# Tuning a minibinder against a putative AbiEi antitoxin

The starting design is a 67-residue minibinder that lays its first and third helices across a largely hydrophobic patch on its target, the putative AbiEi antitoxin of a type IV toxin-antitoxin system from Halanaerobium. Every structure and every verdict on binding here is computed, not measured.

Target sequence: MDPTIYNKIKNIFERNNGYARTKDILEADIHSSHLYKLQEEGDISRIKRGLYRWNGDEFNSNTELIEVSNIVPNGVICLLSALSYYDLTTTNPCKYYIAIHRDEHRPKLPDYPSISIFYFADKQFNTGIKEVDIGGVRLKYMIKRKQFVTVLD

Starting binder: SREEMEMVIYILEGVLDHFRNDPDARRQSERAIRAAERVKETGEGYAYLKRRVRNLERAVRRAVANQ

This is the structural model for those sequences.
């Protein structure tokens, strides 16, 4: 592969914390055949159609939860997965619980990691989201305010 | 902290609400909530709370797989 093209692609992954979409490559005027070659050589992995991960620890973004946020970009970490914020869950759980707005289309999911999608109404979705920076990636956690649930108590 | 445990309890109550019709997940949710309440009130018992959450993870995983 031309080293100039290789470095252009590597920089795209670096800017996106180790992930790139096919559209990001095409918008940089790079032919998509180069993604197939990088994948064949083991430099990247296809997570799902149109989404790729840079293999290794170079870009400091390789936790499964960060990968899940790239798979479901409009998703909010919820239920048991939200307990990871408090260090109460296993490091690599068998399943991730992700909330999306009930009006959104069902996301396409890979076979791995295992993701359960929960649909929440506007009230639940808009009033309990906390954003947290982890490893340079902004993650959204669903934490409902107690006042909405226990205001009379 | 107390504030952190209030948020943990809130999350666990959400888990209970979503899985209340599964007897095992319901029971494990209730155990985890009680453990978190004790940590909130006493400042002690984090290891026990973590163990209760692991048991709840297994129960919820089974409940989801059966759906």
């Amino acid at each position: 592969m031309d080293p100039t093209i290789y470095n252009k692609i590597k920089n795209i992954f670096e800017r996106n914390n180790g992930y790139a979409r096919t559209k990001d490559i095409l918008e940089a005027d790079i032919h998509s055949s180069h993604l197939y070659k990088l994948q064949e050589e083991g430099d990247i992995s296809r997570i799902k159609r149109g989404l790729y991960r840079w293999n290794g620890d170079e870009f400091n973004s390789n936790t499964e939860l960060i990968e899940v946020s790239n798979i479901v970009p409009n998703g909010v970490i919820c239920l048991l997965s939200a307990l990871s914020y408090y260090d109460l869950t296993t490091t690599n759980p068998c399943k991730y619980y992700i909330a999306i707005h009930r009006d959104e289309h069902r996301p396409k999911l890979p076979d791995y990691p295992s993701i359960s999608i929960f649909y929440f109404a506007d009230k639940q979705f808009n009033t309990g989201i906390k954003e947290v920076d982890i490893g340079g990636v902004r993650l959204k956690y669903m934490i409902k305010r107690k006042q909405f649930v226990t205001v009379l108590d | 902290s107390r504030e952190e445990m209030e948020m943990v309890i809130y999350i666990l109550e959400g888990v209970l609400d979503h899985f209340r019709n599964d007897p095992d997940a319901r029971r494990q949710s209730e155990r985890a909530i009680r453990a978190a309440e004790r940590v909130k009130e006493t400042g002690e018992g984090y290891a026990y709370l973590k163990r209760r959450v692991r048991n709840l993870e297994r129960a919820v995983r089974r409940a989801v797989a059966n759906q």

The patch centers on target residues L79, L80, A82, L83, Y86 and L88. Binder helix 1 runs across it, from target Y86 and the I143 to R145 loop toward F118 and F120. Helix 3 lies alongside, passing from target L88 to C94, K95 and Y97. Each variant is made from the running best and compared with it.

## Around the hydrophobic patch

The first variant is H18Y, on helix 1, where the histidine rests against target L79, F118 and F120. The mutation is predicted to be harmless but brings no gain, so the starting design remains the running best. Tyrosine keeps only the F118 contact, which suggests that the others matter little at this position.

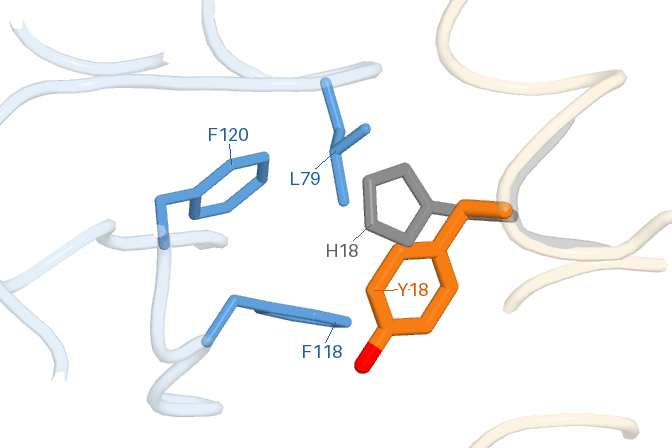
H18Y beside target L79, F118 and F120, with the old side chain in gray, the new one in orange and target residues in blue. Each close-up shows one of several predicted models, with close polar atoms joined by dashes; the text goes by what most predictions agree on, which may be fewer bonds.

On helix 3, L49D replaces a leucine that leans on target L88. This is predicted to be harmful, and the binder can no longer be placed reliably. Aspartate is shorter and charged, so it probably gives up water next to L88 with nothing to compensate.

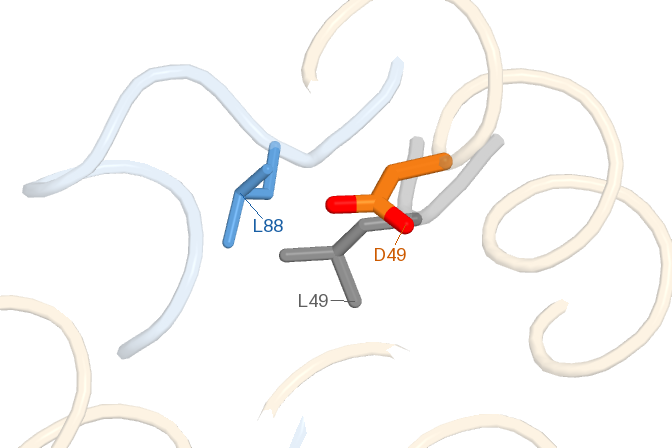
L49D near target L88, with the variant overlaid on the earlier pose.

A65R sits near the end of helix 3, where the alanine has no consistent contact with the target. It is predicted to be harmless and is not kept. Arginine finds no steady partner either, so the position seems to lie outside the interface.

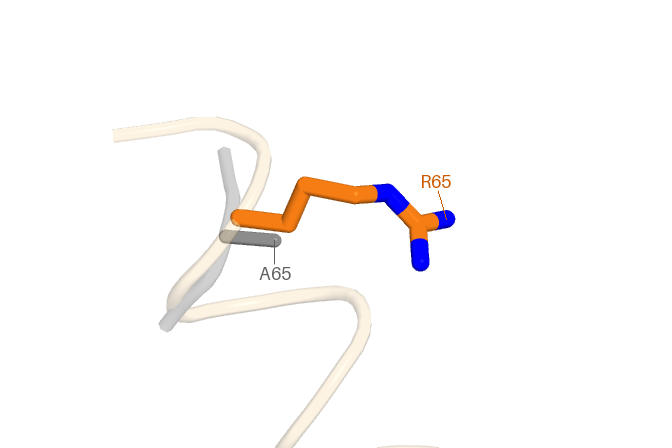
A65R, with no target residue close enough to draw.

The next variant pairs L12F with V15K on helix 1. L12 only grazes target L83, while V15 sits against L79 and L80. Together they are predicted to be harmful, leaving the binding mode uncertain. A lysine pressed against leucines is a plausible cause, but so is the bulkier phenylalanine, and the variant cannot separate them.

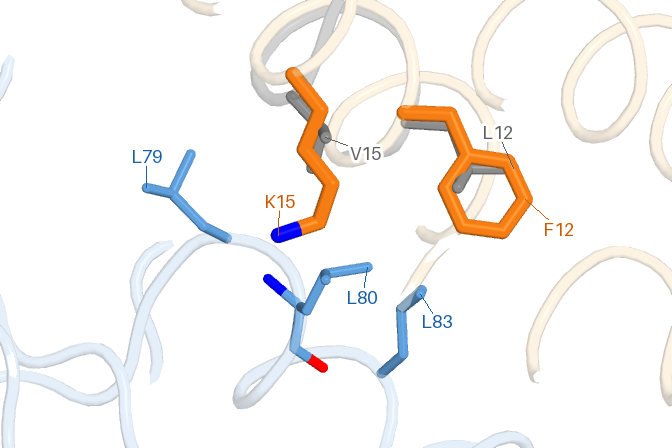
V15K and L12F near target L79, L80 and L83, overlaid on the earlier pose.

H18F comes with K50R, changing the histidine at target L79, F118 and F120 and a helix 3 lysine that brushes D87 and L88. The pair is predicted to be harmless, and the running best stands. F18 retains the histidine's partners, and R50 forms a salt bridge with target D87 and a hydrogen bond to its backbone. Binder F19 loses touch with F118, however, so gains and losses may cancel.

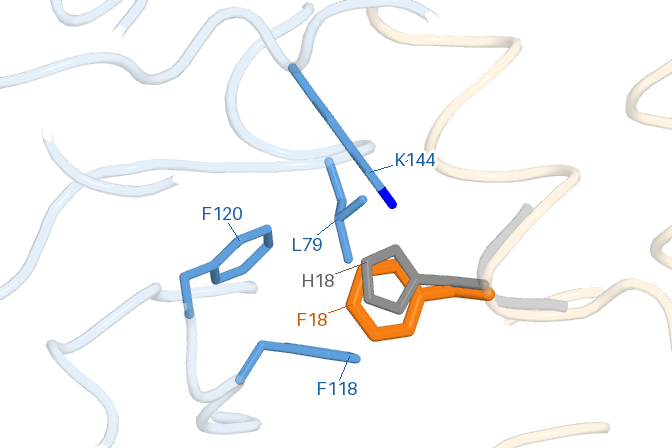
H18F with target L79, F118, F120 and K144.

H18Q puts a flexible, neutral amide in place of that same ring beside target L79, F118 and F120. The mutation is predicted to be helpful, and this variant becomes the running best. Glutamine touches L79 and F118 and adds no partner, so the contacts do not explain the gain. It may simply fit this spot more easily than histidine, tyrosine or phenylalanine.

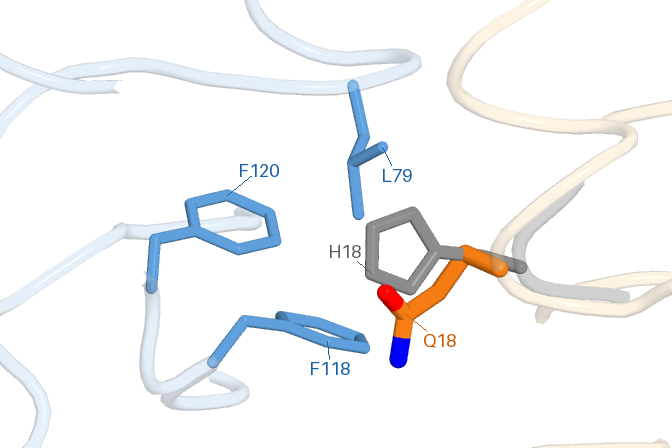
H18Q with target L79, F118 and F120.

## Along the target helix, from L80 to Y86

With Q18 in place, L12E puts an acid where the binder's leucine lightly touches target L83. The predicted effect is very harmful, with no dependable placement of the binder. Even a residue with little direct contact can lie in nonpolar surroundings, where burying a carboxylate is likely to be costly.

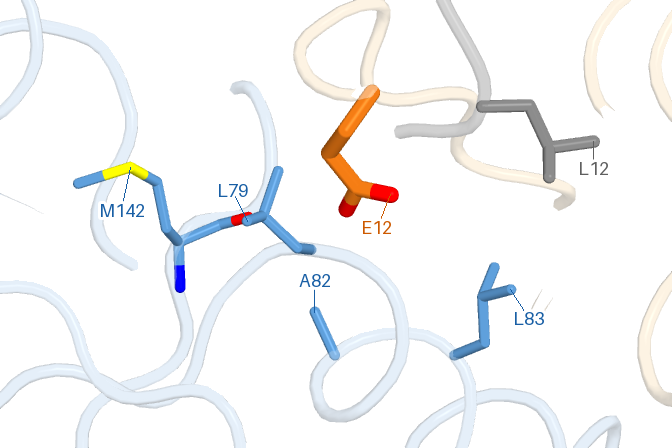
L12E near target L79, A82, L83 and M142, overlaid on the earlier pose.

V8L adds a carbon to a helix 1 valine nestled against target Y86 and L88. It is predicted to be very harmful, and no clear binding mode emerges. Both residues are hydrophobic, so shape is the likely problem: leucine reaches farther and may hold the helix off the surface.

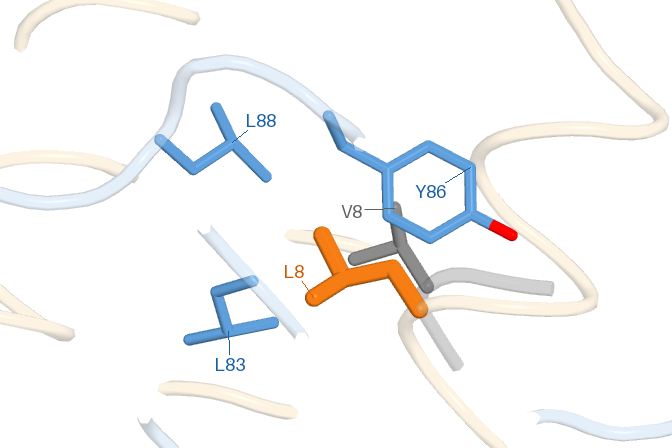
V8L with target L83, Y86 and L88.

One turn earlier, E4K reverses the charge of a binder residue lying against target Y86. The swap is predicted to be harmless and is not carried forward. Lysine still meets Y86, while binder Y46 gains a hydrogen bond to the Y86 backbone and contact with L88. Position 4 probably uses the nonpolar stem that glutamate and lysine share.

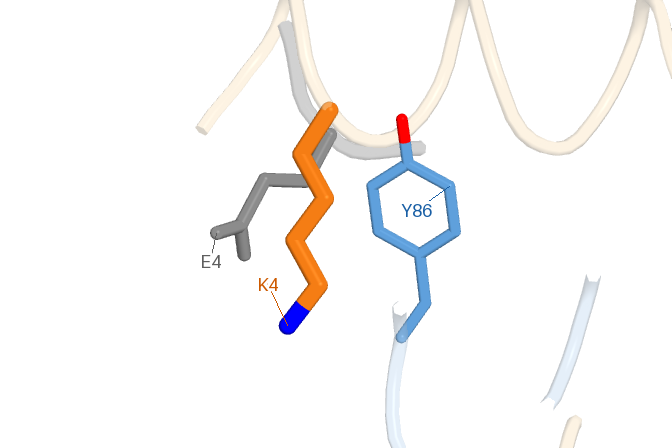
E4K with target Y86.

I11F enlarges a central helix 1 residue surrounded by target L79, A82, L83 and Y86. This one is predicted to be harmful, and the binder's position becomes uncertain. The pocket probably lacks room for a rigid aromatic ring.

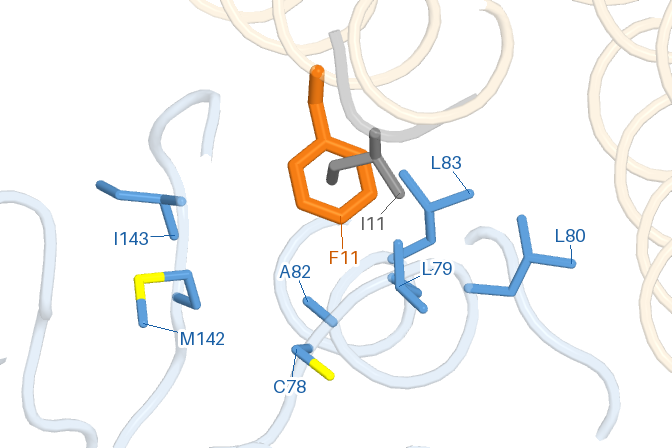
I11F among target residues including L79, A82, L83 and I143.

Over on helix 3, L56F puts a ring in place of the leucine that meets target L80. The mutation is predicted to be very harmful. No convincing complex is modelled, which suggests that the phenylalanine crowds L80 or disturbs the binder's own helix packing.

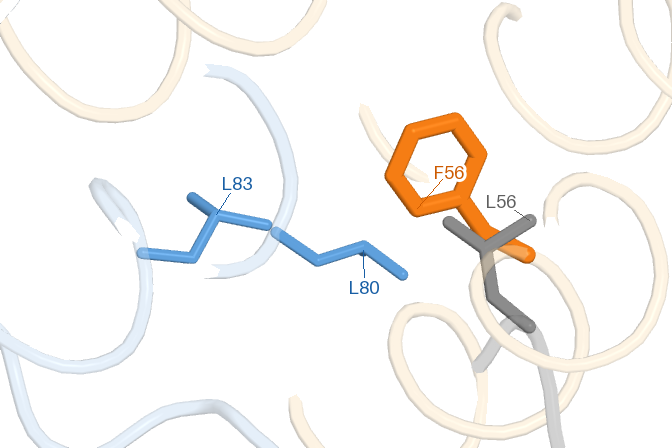
L56F with target L80 and L83.

I11A trims the isoleucine in the pocket of target L79, A82, L83 and Y86 to a methyl group. It is predicted to be harmful. Alanine reaches only L83, and binder R61 loses target C94, although binder L12 gains L83 and Y46 gains L88 and the Y86 backbone. Those additions apparently cannot make up for an underfilled pocket. Taken with I11F, this points to a preference for medium size.

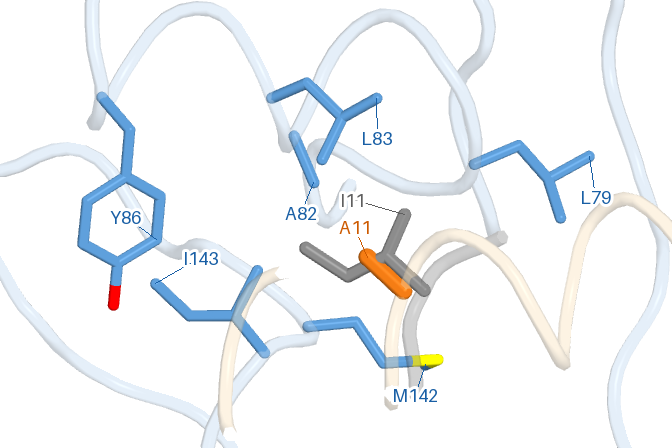
I11A with target L79, A82, L83, Y86, M142 and I143.

## The target loops around R145 and C94

Y10D replaces a helix 1 tyrosine that, in the running best, lies against target K144. It is predicted to be helpful and joins H18Q in the new running best. Aspartate touches K144 and R145 and forms a hydrogen bond to the R145 backbone. Binder E13 and D17 gain salt bridges to R145, and Q18 picks up target V151. A small acid probably suits this basic loop and lets the arginine settle against acids already on the helix.

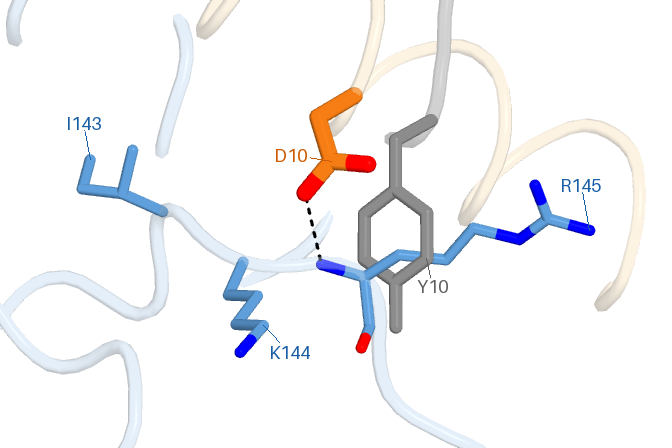
Y10D with target I143, K144 and R145.

R61V shortens the helix 3 arginine that contacts target C94. The change is predicted to be harmless, leaving the running best as it is. Valine only skims C94 and Y97, so the arginine's charge appears dispensable.

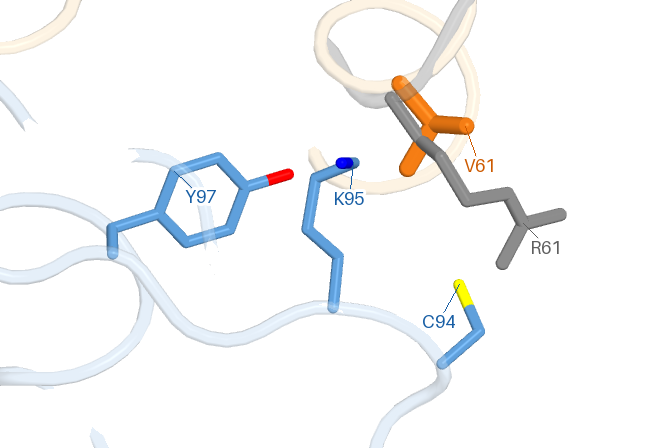
R61V with target C94, K95 and Y97.

M7V and Q18K arrive together on helix 1. M7 lies against target Y86 and I143, and Q18 now touches F118, F148 and V151. The combination is predicted to be harmful. V7 keeps the methionine's partners and adds R145, while K18 shifts to L79 and F120. Binder I11 loses Y86 and I143, and E13 loses its salt bridge to R145. The helix may be seated less well, though neither mutation can be blamed alone.

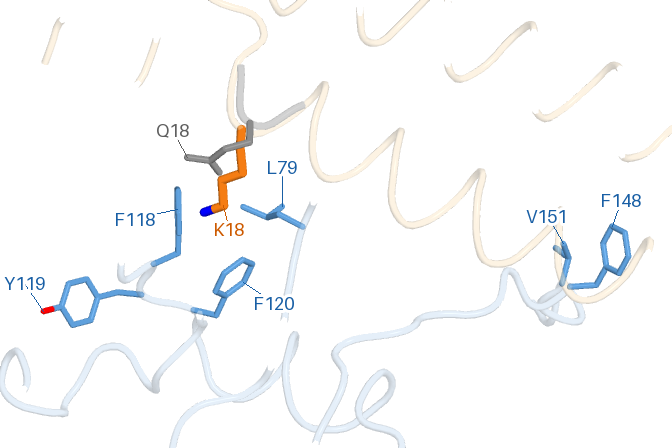
Q18K among target residues including L79, F118, F120, F148 and V151.

Y46K and R61L alter opposite ends of helix 3. Y46 hydrogen bonds to the backbone of target Y86 and touches L88, while R61 meets C94. The pair is predicted to be helpful, and both enter the running best. K46 keeps L88 without the hydrogen bond, L61 contacts C94 and K95, and binder Q18 loses V151. Leucine may fit well along the nonpolar part of K95, but neither mutation is tested alone, so the credit belongs to the pair.

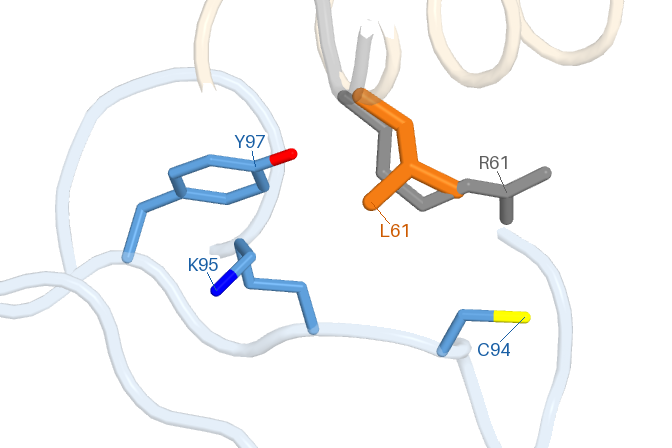
R61L with target C94, K95 and Y97.

## The central pocket and the F118 strand

I11L moves the branch point of a side chain now enclosed by target L79, A82, L83, Y86 and I143. It is predicted to be harmless, and isoleucine stays. Leucine trades L79 for K144, and binder D10 gains a salt bridge to R145. Given the alanine and phenylalanine results, volume seems to matter more here than branching.

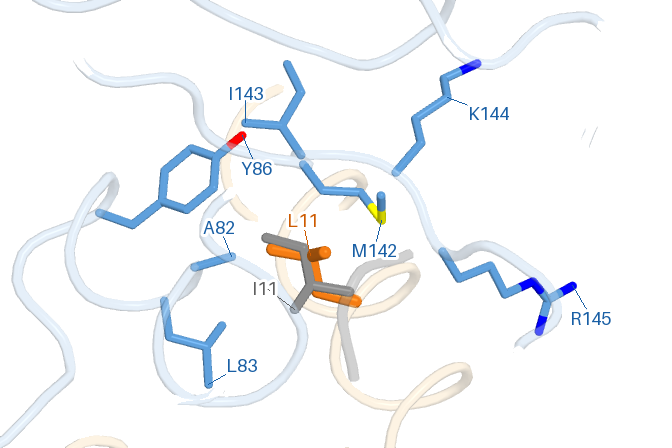
I11L among target residues including A82, L83, Y86, I143 and K144.

F19L removes the helix 1 ring that rests on target F118. The mutation is predicted to be very harmful, and the binder has no well-defined placement. Leucine may lack the reach or the flat face needed against F118. Since the H18F and K50R variant loses that contact without a net penalty, F19 may also support the binder's own fold.

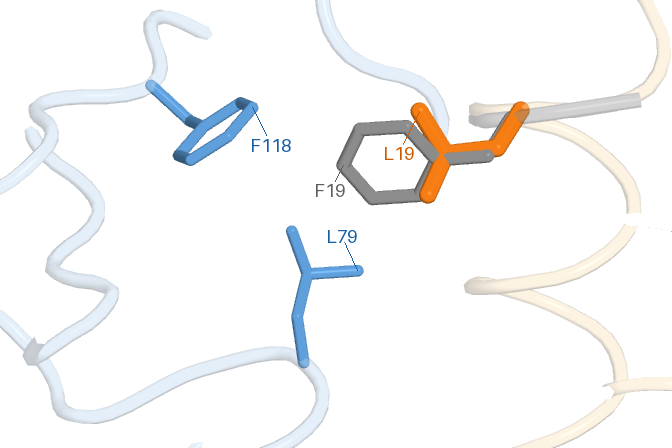
F19L near target L79 and F118, overlaid on the earlier pose.

## The interface as a whole

The best design overall carries Y10D, H18Q, Y46K and R61L. It is predicted to bind far better than the start, and its interface is modelled with confidence.

Final binder: SREEMEMVIDILEGVLDQFRNDPDARRQSERAIRAAERVKETGEGKAYLKRRVRNLERAVLRAVANQ

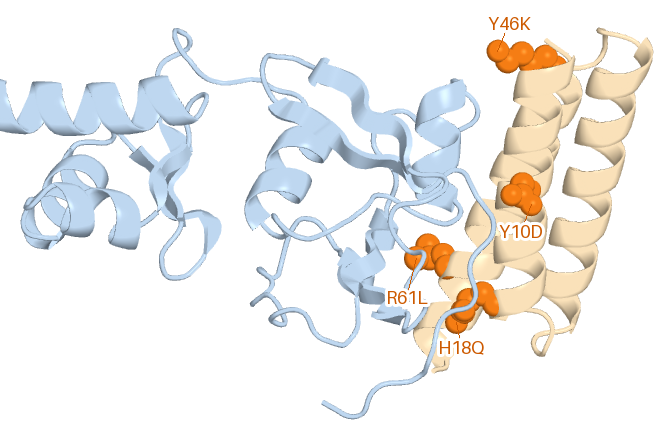
The final complex, with the target in pale blue, the binder in pale orange and side chains that differ from the start as orange spheres.

The predictions favor a closely fitted hydrophobic center, with binder V8, I11, L12, V15, L49, V53 and L56 covering the target from L79 to L88. Position 11 does best with isoleucine or leucine, position 8 with valine over leucine, and position 56 with leucine over phenylalanine. Beside target F118, they favor phenylalanine at 19 and glutamine at 18.

Around that center, they favor acids at binder positions 10, 13 and 17, facing the basic loop that holds target R145. On helix 3, K46 and L61 are favored as a pair, while K50 is modelled pairing with target D87 and E57 hydrogen bonding to the T90 backbone. Binder positions 4 and 65 accept a positive charge without benefit.

The changes to avoid, by these predictions, are acids at binder positions 12 and 49, extra bulk at 8, 11 and 56, and smaller side chains at 11 and 19. The combinations of L12F with V15K and of M7V with Q18K are also disfavored.